The target is the outer-membrane lipoprotein carrier protein from Shewanella sp.

Target sequence: DDAKQLRETLNGTESLKADFKQTVTDINKKVIQTGAGVFALAHPNQFYWHLTAPDESQIVADGKDLWIYNPFAEEVVIMDFAEAINASPIALLVHRDDATWSQYSVAKKQDCYEIKPKATDAGISSVNVCFNKGTLNKFNVLDDKGNQSQFDLSNQHSISAADKALFKFVLPENVDVDDQRLKSQ

Starting minibinder sequence: MKRIYVSDSFFRIFYSFYYKKLLRDEGEDEDRYVLVDEDGKEAEVTSSMLHEMIFIFFLLALLS

Computed backbone of the complex, before any changes:
């Protein structure tokens, strides 16, 4: 079944670093926004997201904590990483129900998987995930208003020894810290 | 404006990541949604921000 095949393909990824470009188009295919950045991920529970355009922001997970940094706001938010992971990503995008893959249809076409919510009022029409020789290459979101984001990945590689520094957040000077780990109870 | 119901966890992460950017009034010409959490808290989001967060959560799911 295509959903199982997608999960098996994703489970084969131990680590990944890539550059990305986000291109947002409206229903008429007009580009209305672009974005760019870098992400990295590695088992266990390590994550890095650095949006460099249009506005800078970062998310860093070191295996225990999740750090969210907005330089413009001069603010850092700290959360338990487990809290972020317990949110099912597919259901969270369209409903607050606990997601199972049964809430979505998955259809494979060549190197891409199309994921559609079964609910008719979900806000998101589809997500497309594409691979090149087994490595994540493209990610596309189409929403109910006809707006679409294409995320094009480049420079994909495994996490090197030098890359591991990305998963350790260094607190900048002169930021407000909102430590939510004590408030989540 | 279309309402999208999300978990409290998704809302907290989204709000923490985007709230101050939304206060700048930029992107007013983009289509918008309202995120609603389990407690009824609301936040307006642009299509581009929503799509970005969907991708972030997809990537986070690879670690589970």
């Amino acid at each position: 079944d295509d959903a199982k095949q997608l999960r098996e393909t994703l489970n084969g990824t131990e680590s990944l670093k890539a550059d990305f470009k986000q291109t947002v188009t409206d229903i008429n295919k007009k580009v209305i926004q672009t974005g760019a950045g870098v992400f990295a991920l590695a088992h266990p529970n390590q994550f890095y997201w650095h949006l460099t355009a249009p506005d800078e922001s970062q998310i860093v997970a070191d295996g225990k904590d999740l750090w969210i940094y907005n330089p413009f706001a001069e603010e850092v938010v700290i959360m338990d990483f487990a809290e972020a992971i317990n949110a099912s990503p597919i259901a969270l995008l369209v409903h607050r129900d606990d997601a199972t893959w049964s809430q979505y249809s998955v259809a494979k076409k060549q190197d891409c998987y199309e994921i559609k919510p079964k609910a008719t009022d979900a806000g998101i029409s589809s997500v497309n995930v594409c691979f090149n020789k087994g490595t994540l290459n493209k990610f596309n979101v189409l929403d109910d208003k006809g707006n679409q984001s294409q995320f094009d990945l480049s420079n994909q590689h495994s996490i090197s020894a030098a890359d591991k520094a990305l998963f350790k957040f260094v607190l900048p000077e002169n930021v407000d810290v909102d430590d939510q780990r004590l408030k989540s109870q | 404006m279309k309402r999208i119901y999300v978990s409290d966890s998704f809302f907290r992460i989204f709000y923490s990541f985007y709230y101050k950017k939304l206060l700048r009034d930029e992107g007013e010409d983009e289509d918008r949604y309202v995120l609603v959490d389990e407690d009824g808290k609301e936040a307006e989001v642009t299509s581009s921000m929503l799509h970005e967060m969907i991708f972030i959560f997809f990537l986070l799911a690879l670690l589970s």

All structures and outcomes here are computed predictions, with nothing measured at the bench.

## Candidate 1

The starting design receives Tyr5→Arg/Ser7→Pro/Phe17→Tyr/Lys20→Pro. In the binder's first helix, Phe17 lies against target Ser57, Ile59 and Ile68, and Lys20 against target Ala73; binder Tyr5 and Ser7 only graze the surface.

Following these replacements, the complex shows slightly improved predicted binding, and this becomes the running best. Tyr17 keeps those neighbours and hydrogen-bonds to target Trp49 and Ser57, while Pro20 meets target Asn70 and Ala73. Either could help, but neither is tested alone.

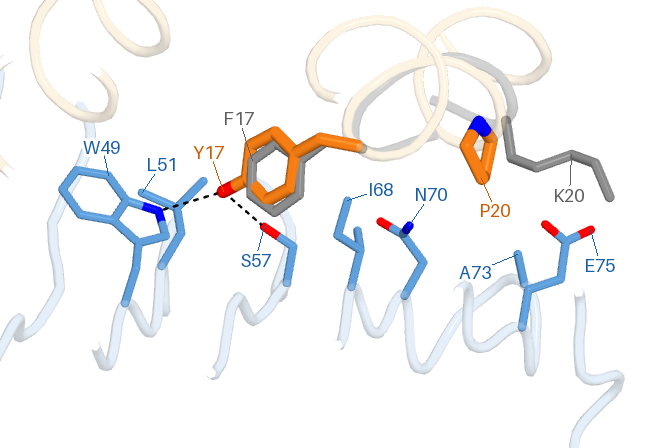
Phe17→Tyr/Lys20→Pro, with old side chains gray, new ones orange, and target residues including Trp49, Ser57 and Asn70 blue. In every panel, a dashed line is a polar contact in that particular model; the text goes by what most predictions agree on, which may be fewer bonds.

## Candidate 2

Next comes Arg24→Met/Phe55→Ile/Phe57→Tyr/Ala61→Trp. Binder Arg24 forms a salt bridge with target Asp55. On the binder's second helix, Phe55 sits among target aromatics, Phe57 touches target Ala87, and Ala61 target Pro89.

Introduced into the binder, the set gives a predicted affinity that is conserved, so the running best stays. The salt bridge goes and Ile55 loses target Phe39 and Leu153, while Tyr57 and Trp61 both reach target Ile85. Gains may offset losses.

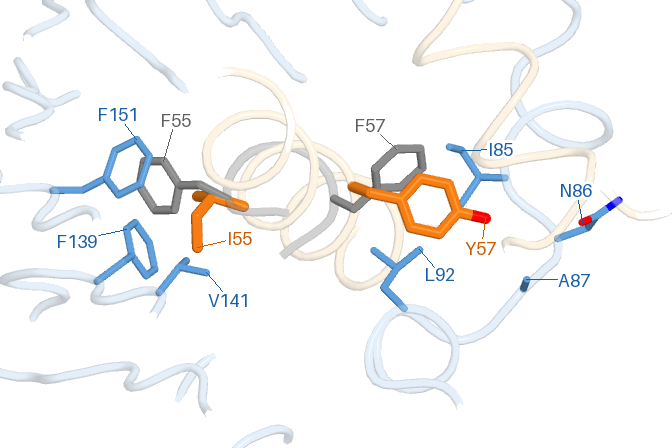
Phe55→Ile/Phe57→Tyr beside target Ile85, Leu92, Phe139 and Phe151.

## Candidate 3

This candidate carries Lys21→Arg/Tyr33→Glu/Glu38→Tyr/Ala61→Gln. Binder Lys21 hydrogen-bonds to target Ser57, and Tyr33 to target Asp143 and Asp144. Binder Ala61 touches target Pro89, and Glu38 has no regular partner.

As for the consequences, predicted binding holds, and nothing is kept. Glu33 puts an acid beside both aspartates, a likely cost perhaps repaid by Gln61 bonding to the target backbone and Tyr38 reaching target Val94.

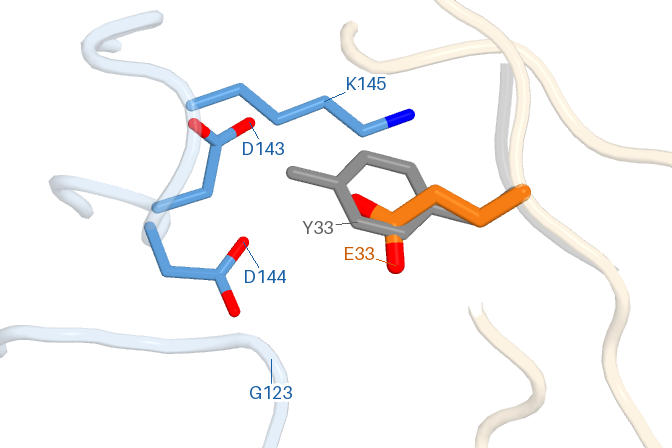
Tyr33→Glu beside target Asp143, Asp144 and Lys145.

## Candidate 4

Tyr17→Phe/Ile54→Leu removes the hydroxyl facing target Trp49 and Ser57 and reshapes a side chain touching target Ile124, Phe139 and Val141.

The prediction flags this pair as possibly neutral for affinity, and the running best stands. Phe17 retains the ring contacts without those hydrogen bonds, and Leu54 keeps only target Ile124. The hydroxyl therefore seems to contribute little.

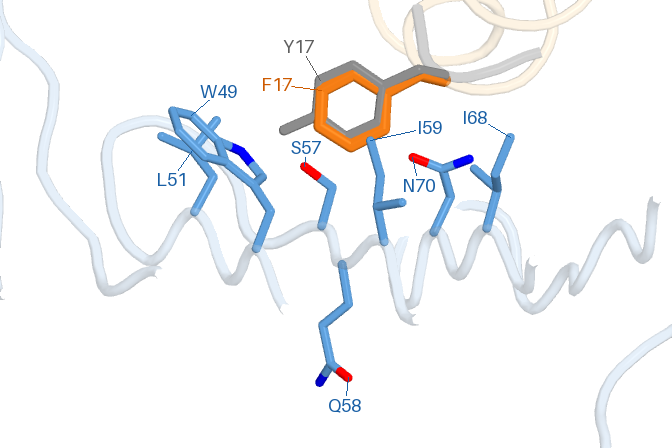
Tyr17→Phe among target Trp49, Ser57, Ile59 and Ile68.

## Candidate 5

Lys2→Arg/Ile13→Phe/Ile54→Leu repeats the leucine replacement. Binder Lys2 pairs with target Asp144, and Ile13 rests against target Leu66 and Ala84.

Following these changes, the complex shows unchanged modelled binding, and none is adopted. Arg2 bridges target Asp121 and Asp144, and Phe13 adds target Ile59 and Ile68. Binder Arg12 and Lys21 lose contacts, which may cancel any benefit.

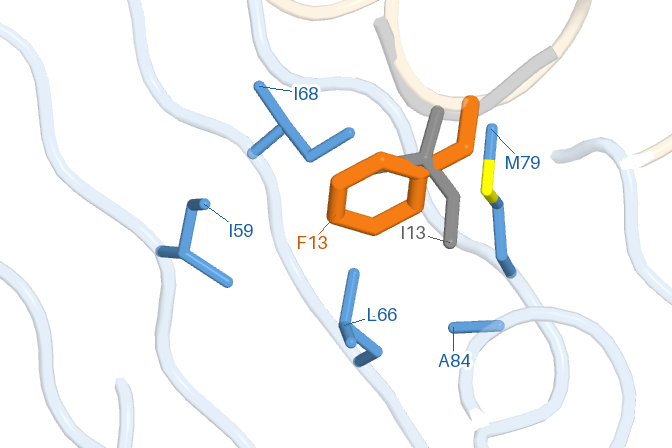
Ile13→Phe among target Ile59, Leu66, Ile68 and Ala84.

## Candidate 6

The replacements are Arg5→Tyr/Ile13→Tyr/Glu30→Gln/Ile56→Ser. Binder Ile56 nestles against target Phe47, Trp49 and Ile59, and Ile13 against target Leu66 and Ala84; the other two make glancing contact.

Together they give a predicted affinity that is compromised, and are dropped. Ser56 retains only target Trp49, and Tyr13 trades its partners for target Ile59. Polar groups in these greasy sites probably cost more than Gln30 earns by bonding to target Gln33.

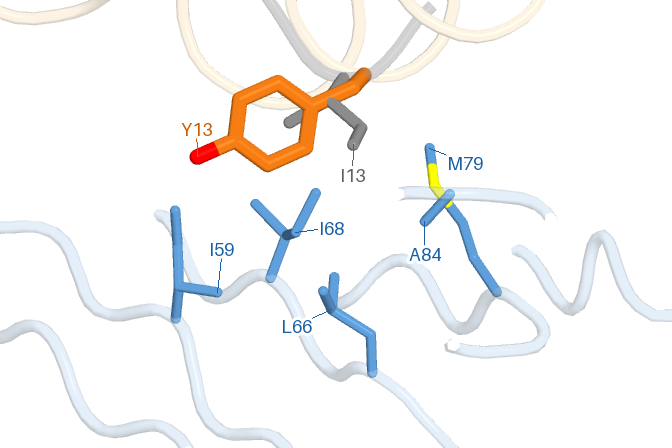
Ile13→Tyr among target Ile59, Leu66 and Ala84.

## Candidate 7

Here the set is Lys21→His/His51→Ser/Phe57→Val. Binder His51 lies along target strands, hydrogen-bonded to their Asp143 and Ser149. Binder Lys21 bonds to target Ser57, and Phe57 touches target Ala87.

The computed consequence is that binding holds, leaving the running best in place. Ser51 covers less surface but bonds to target Gln22 and Ser149, His21 bonds to target Asp55 and Ser57, and Val57 meets target Pro89. The new polar links may compensate for lost packing.

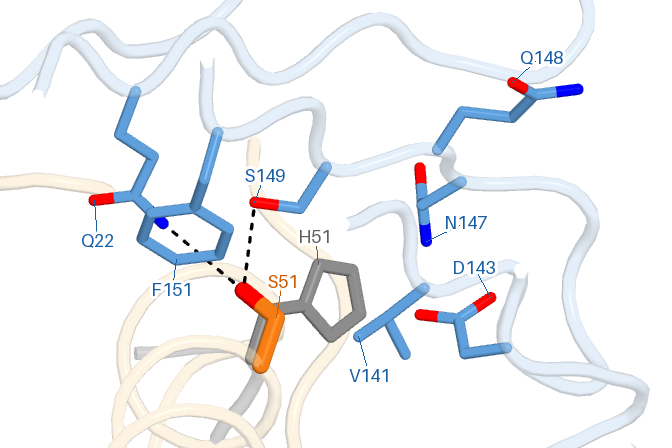
His51→Ser beside target Gln22, Asp143 and Ser149.

## Candidate 8

Ile13→Val/Phe14→Ala trims neighbours in the binder's first helix. Ile13 touches target Leu66 and Ala84, while Phe14 has no lasting target contact.

The prediction flags a possible affinity gain, and the pair enters the running best as a plain improvement. Val13 meets target Met79 and Ala84, Ala14 stays off the interface, and binder Pro20 and Lys21 gain target Phe72. Less bulk may let the helix settle differently, though the credit cannot be divided.

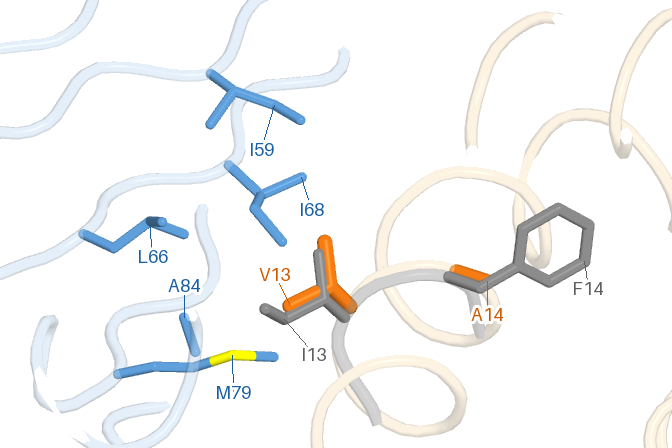
Ile13→Val/Phe14→Ala with target Leu66, Met79 and Ala84.

## Candidate 9

Val6→Phe/Val13→Phe/Pro20→Lys/Lys21→Ile comes next. Binder Val6 has no stable partner, Val13 touches target Met79 and Ala84, Pro20 meets target Asn70, Phe72 and Ala73, and Lys21 reaches target Ser57 and Phe72.

Following these replacements, the complex shows severely impaired predicted binding, and they are discarded. Phe6 finds target Pro89 and Phe13 target Ile59 and Ile68, but binder positions 20, 21 and 24 all lose target Phe72. Since candidate 5 tolerates Phe13, the other replacements or the combination probably disturb the helix's fit.

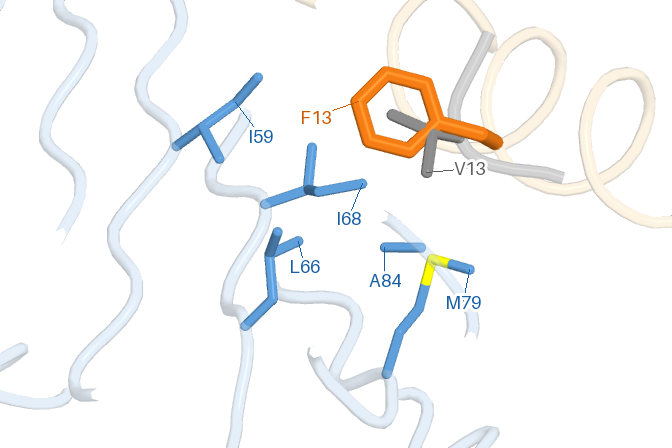
Val13→Phe among target Ile59, Ile68, Met79 and Ala84.

## Candidate 10

Pro7→Ser/Tyr17→Phe/Pro20→Lys restores three starting residues. Binder Pro7 now lies along target Ala87 to Pro89, Tyr17 bonds to target Trp49 and Ser57, and Pro20 sits by target Phe72.

Put back into the binder, they give an expected affinity that is conserved; the running best is unchanged. Ser7 meets target Arg96, Phe17 gives up the hydroxyl's bonds, and Lys20 keeps target Phe72 while pairing with target Glu75. Lys20 alone thus seems unlikely to explain candidate 9.

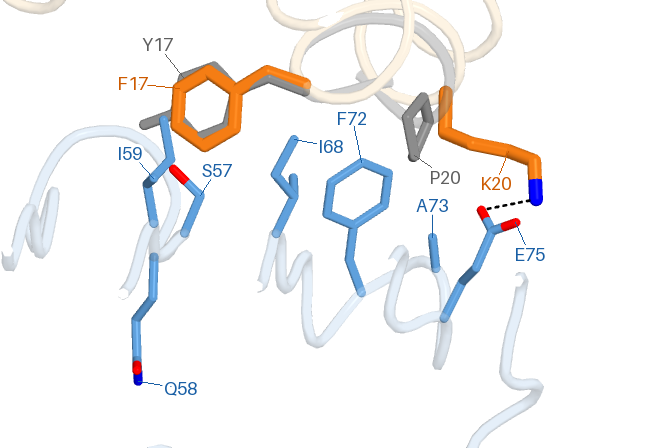
Tyr17→Phe/Pro20→Lys beside target Ser57, Phe72 and Glu75.

## Candidate 11

This candidate has Pro7→Ser/Ser9→Ala/Ser16→Ala/Phe57→Ala. Binder Pro7, Ser9 and Phe57 touch the target stretch from Ala84 to Ala91, and Ser16 touches target Val77.

For this set, predicted binding holds, and it is not carried forward. Ser7 bonds to the backbone of target Asn86, Ala9 and Ala16 keep target Ala84 and Val77 respectively, and Ala57 scarcely reaches the target. The ring at binder position 57 looks dispensable.

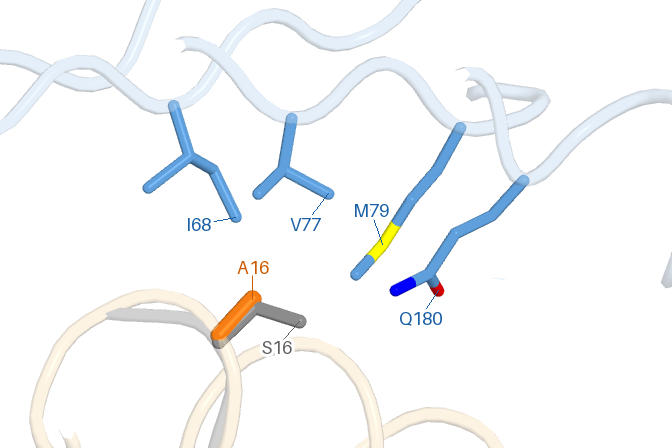
Ser16→Ala beside target Ile68, Val77 and Met79.

## Candidate 12

The set is Pro7→Ile/His51→Tyr/Glu52→Trp/Leu63→Ser. Binder His51 bonds to target Asp143 and Ser149, and Glu52 to target Trp49. Binder Leu63 rests on target Leu41, Ala42 and Asn45, and Pro7 by target Pro89.

The computed flag is a possible large affinity loss, and the candidate is set aside. The binder shifts: Tyr51 loses the bond to target Ser149, Trp52 leaves target Trp49, Ser63 makes only backbone bonds, and Ile7 disengages. Two larger adjacent rings may crowd the second helix out of position, though the lost leucine could matter too.

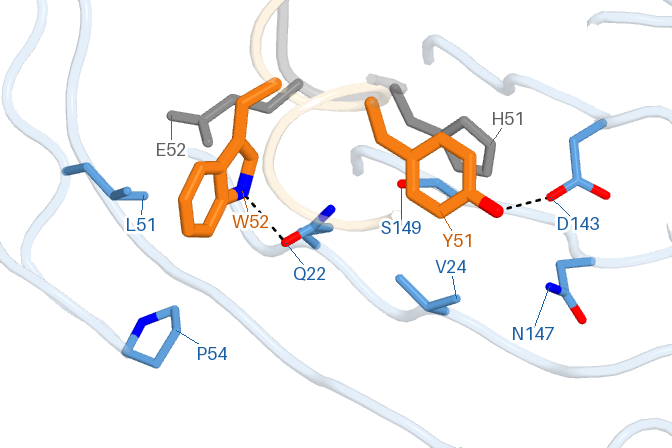
His51→Tyr/Glu52→Trp beside target Gln22, Leu51, Asp143 and Ser149.

## Candidate 13

In Tyr33→Phe/Leu59→Phe, the outgoing tyrosine bonds to target Asp143, and the leucine sits among target Phe39, Leu41, Phe47 and Trp49.

Following both replacements, the complex shows unchanged predicted binding, and neither is retained. Phe33 keeps its packing without the hydrogen bond, and Phe59 exchanges target Trp49 for target Leu136. This hydrophobic pocket apparently accepts either shape.

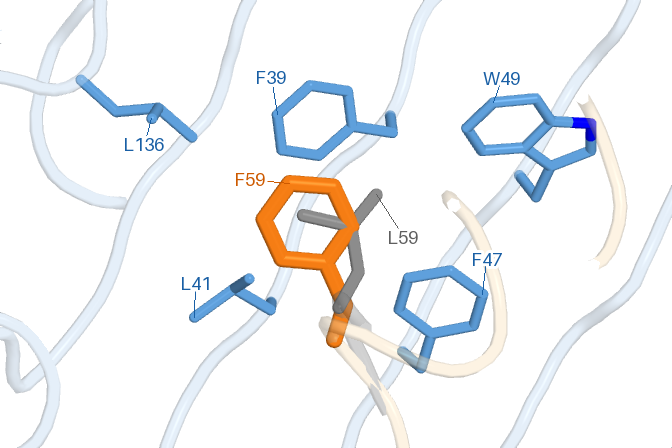
Leu59→Phe among target Phe39, Phe47, Trp49 and Leu136.

## Candidate 14

Next is Lys2→Ser/Ser9→Val/Pro20→Gly/Ile56→Met. The first three outgoing residues contact target Asp144, Asn86 and Phe72 respectively, among others, and Ile56 meets target Phe47, Trp49 and Ile59.

Introduced together, they give a modelled affinity that is conserved, and the running best remains. Ser2 bonds to target Lys145, Val9 touches target Ala84, and Gly20 nearly lets go. Met56 keeps all of isoleucine's partners, unlike the earlier serine, suggesting that this site needs hydrophobic bulk.

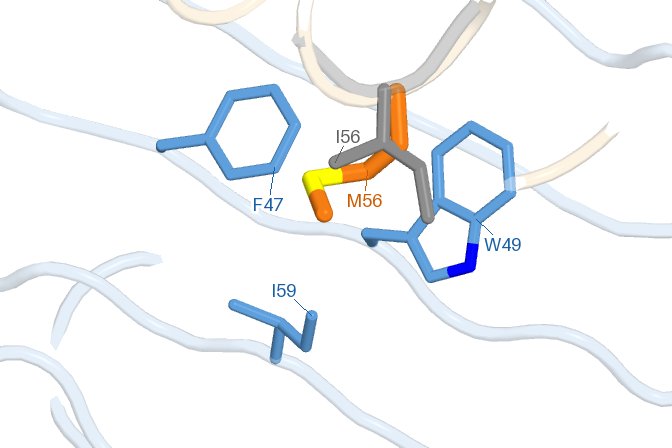
Ile56→Met against target Phe47, Trp49 and Ile59.

## Candidate 15

In Ser9→Ala/Phe11→Tyr/Tyr19→Arg, only binder Ser9 has consistent partners, touching target Ala84 and bonding to the backbone of target Asn86.

Here predicted binding improves slightly, making this the running best. Ala9 lies against target Ala84 and Ala87, while Tyr11 and Arg19 stay clear of the target. Binder Tyr33 regains a bond to the backbone of target Gly123. Ala9 also appears in the neutral candidate 11, so the contacts offer no clear explanation.

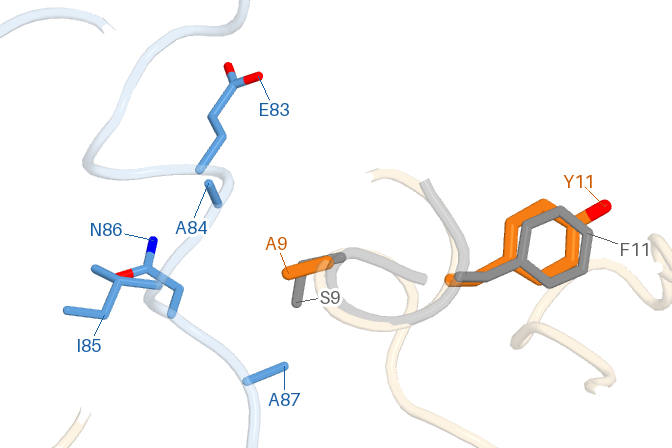
Ser9→Ala/Phe11→Tyr with target Ala84, Asn86 and Ala87.

## Candidate 16

Val13→Phe/Glu52→Gln replaces a valine touching target Met79 and a glutamate hydrogen-bonded to target Trp49.

The prediction flags possibly no effect on affinity, and the pair is not kept. Phe13 reaches target Ile59 and Ile68, and Gln52 bonds to target Gln22 while staying against target Trp49. Binder Pro20 loses contacts, so this may be an even trade.

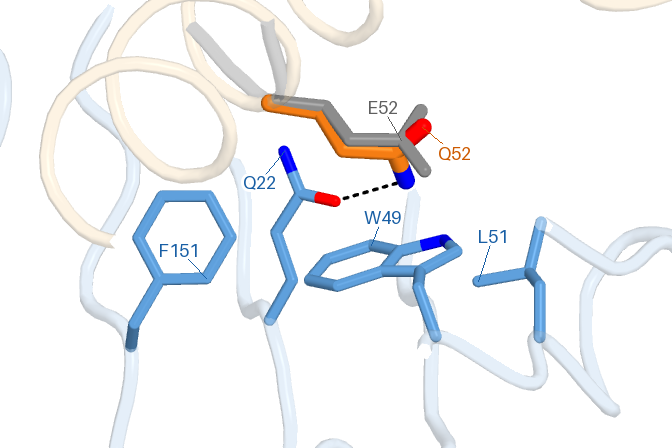
Glu52→Gln beside target Gln22 and Trp49.

## The overall best

Candidate 15 is the overall best, with far better predicted binding than the start. It carries Tyr5→Arg/Ser7→Pro/Ser9→Ala/Phe11→Tyr/Ile13→Val/Phe14→Ala/Phe17→Tyr/Tyr19→Arg/Lys20→Pro.

Final sequence: MKRIRVPDAFYRVAYSYYRPKLLRDEGEDEDRYVLVDEDGKEAEVTSSMLHEMIFIFFLLALLS

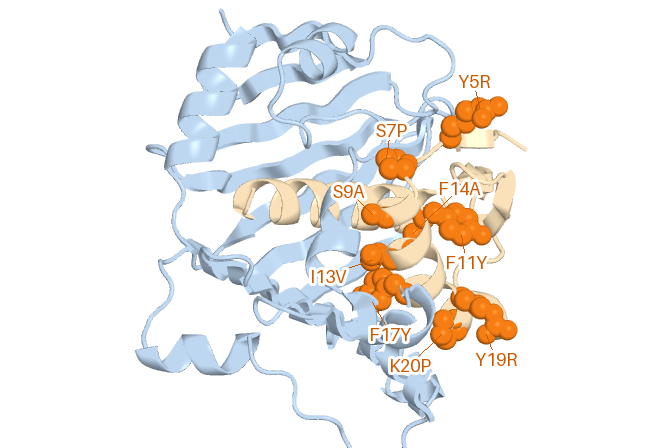
The final complex, with the target pale blue, the binder pale orange and side chains that differ from the start as orange spheres.

## What this target wants

The predictions favor a hydrophobic second helix, with binder Ile54, Phe55, Ile56, Phe58, Leu59, Leu60, Leu62 and Leu63 against a target surface that includes Phe39, Leu41, Phe47, Trp49 and Phe139. Hydrophobic exchanges at binder positions 54, 55, 56 and 59 are tolerated, and position 57 is permissive. Binder positions 51 and 52 appear to suit hydrogen-bonding side chains of modest size.

On the binder's first helix, they favor Val13 together with Ala14, an aromatic ring at position 17, and residues at 20, 21 and 24 that sit against target Phe72. Salt bridges from binder Lys2, Arg12 and Arg24 to target Asp144, Glu83 and Asp55 line the rim but seem expendable.

The changes to avoid are inferred from combined replacements: serine at binder position 56 with tyrosine at 13, large rings at 51 and 52 with a shortened 63, and added bulk at 6 and 13 with Pro20 and Lys21 replaced. Overall, the predictions favor keeping the second helix's core intact while adjusting the first helix around it.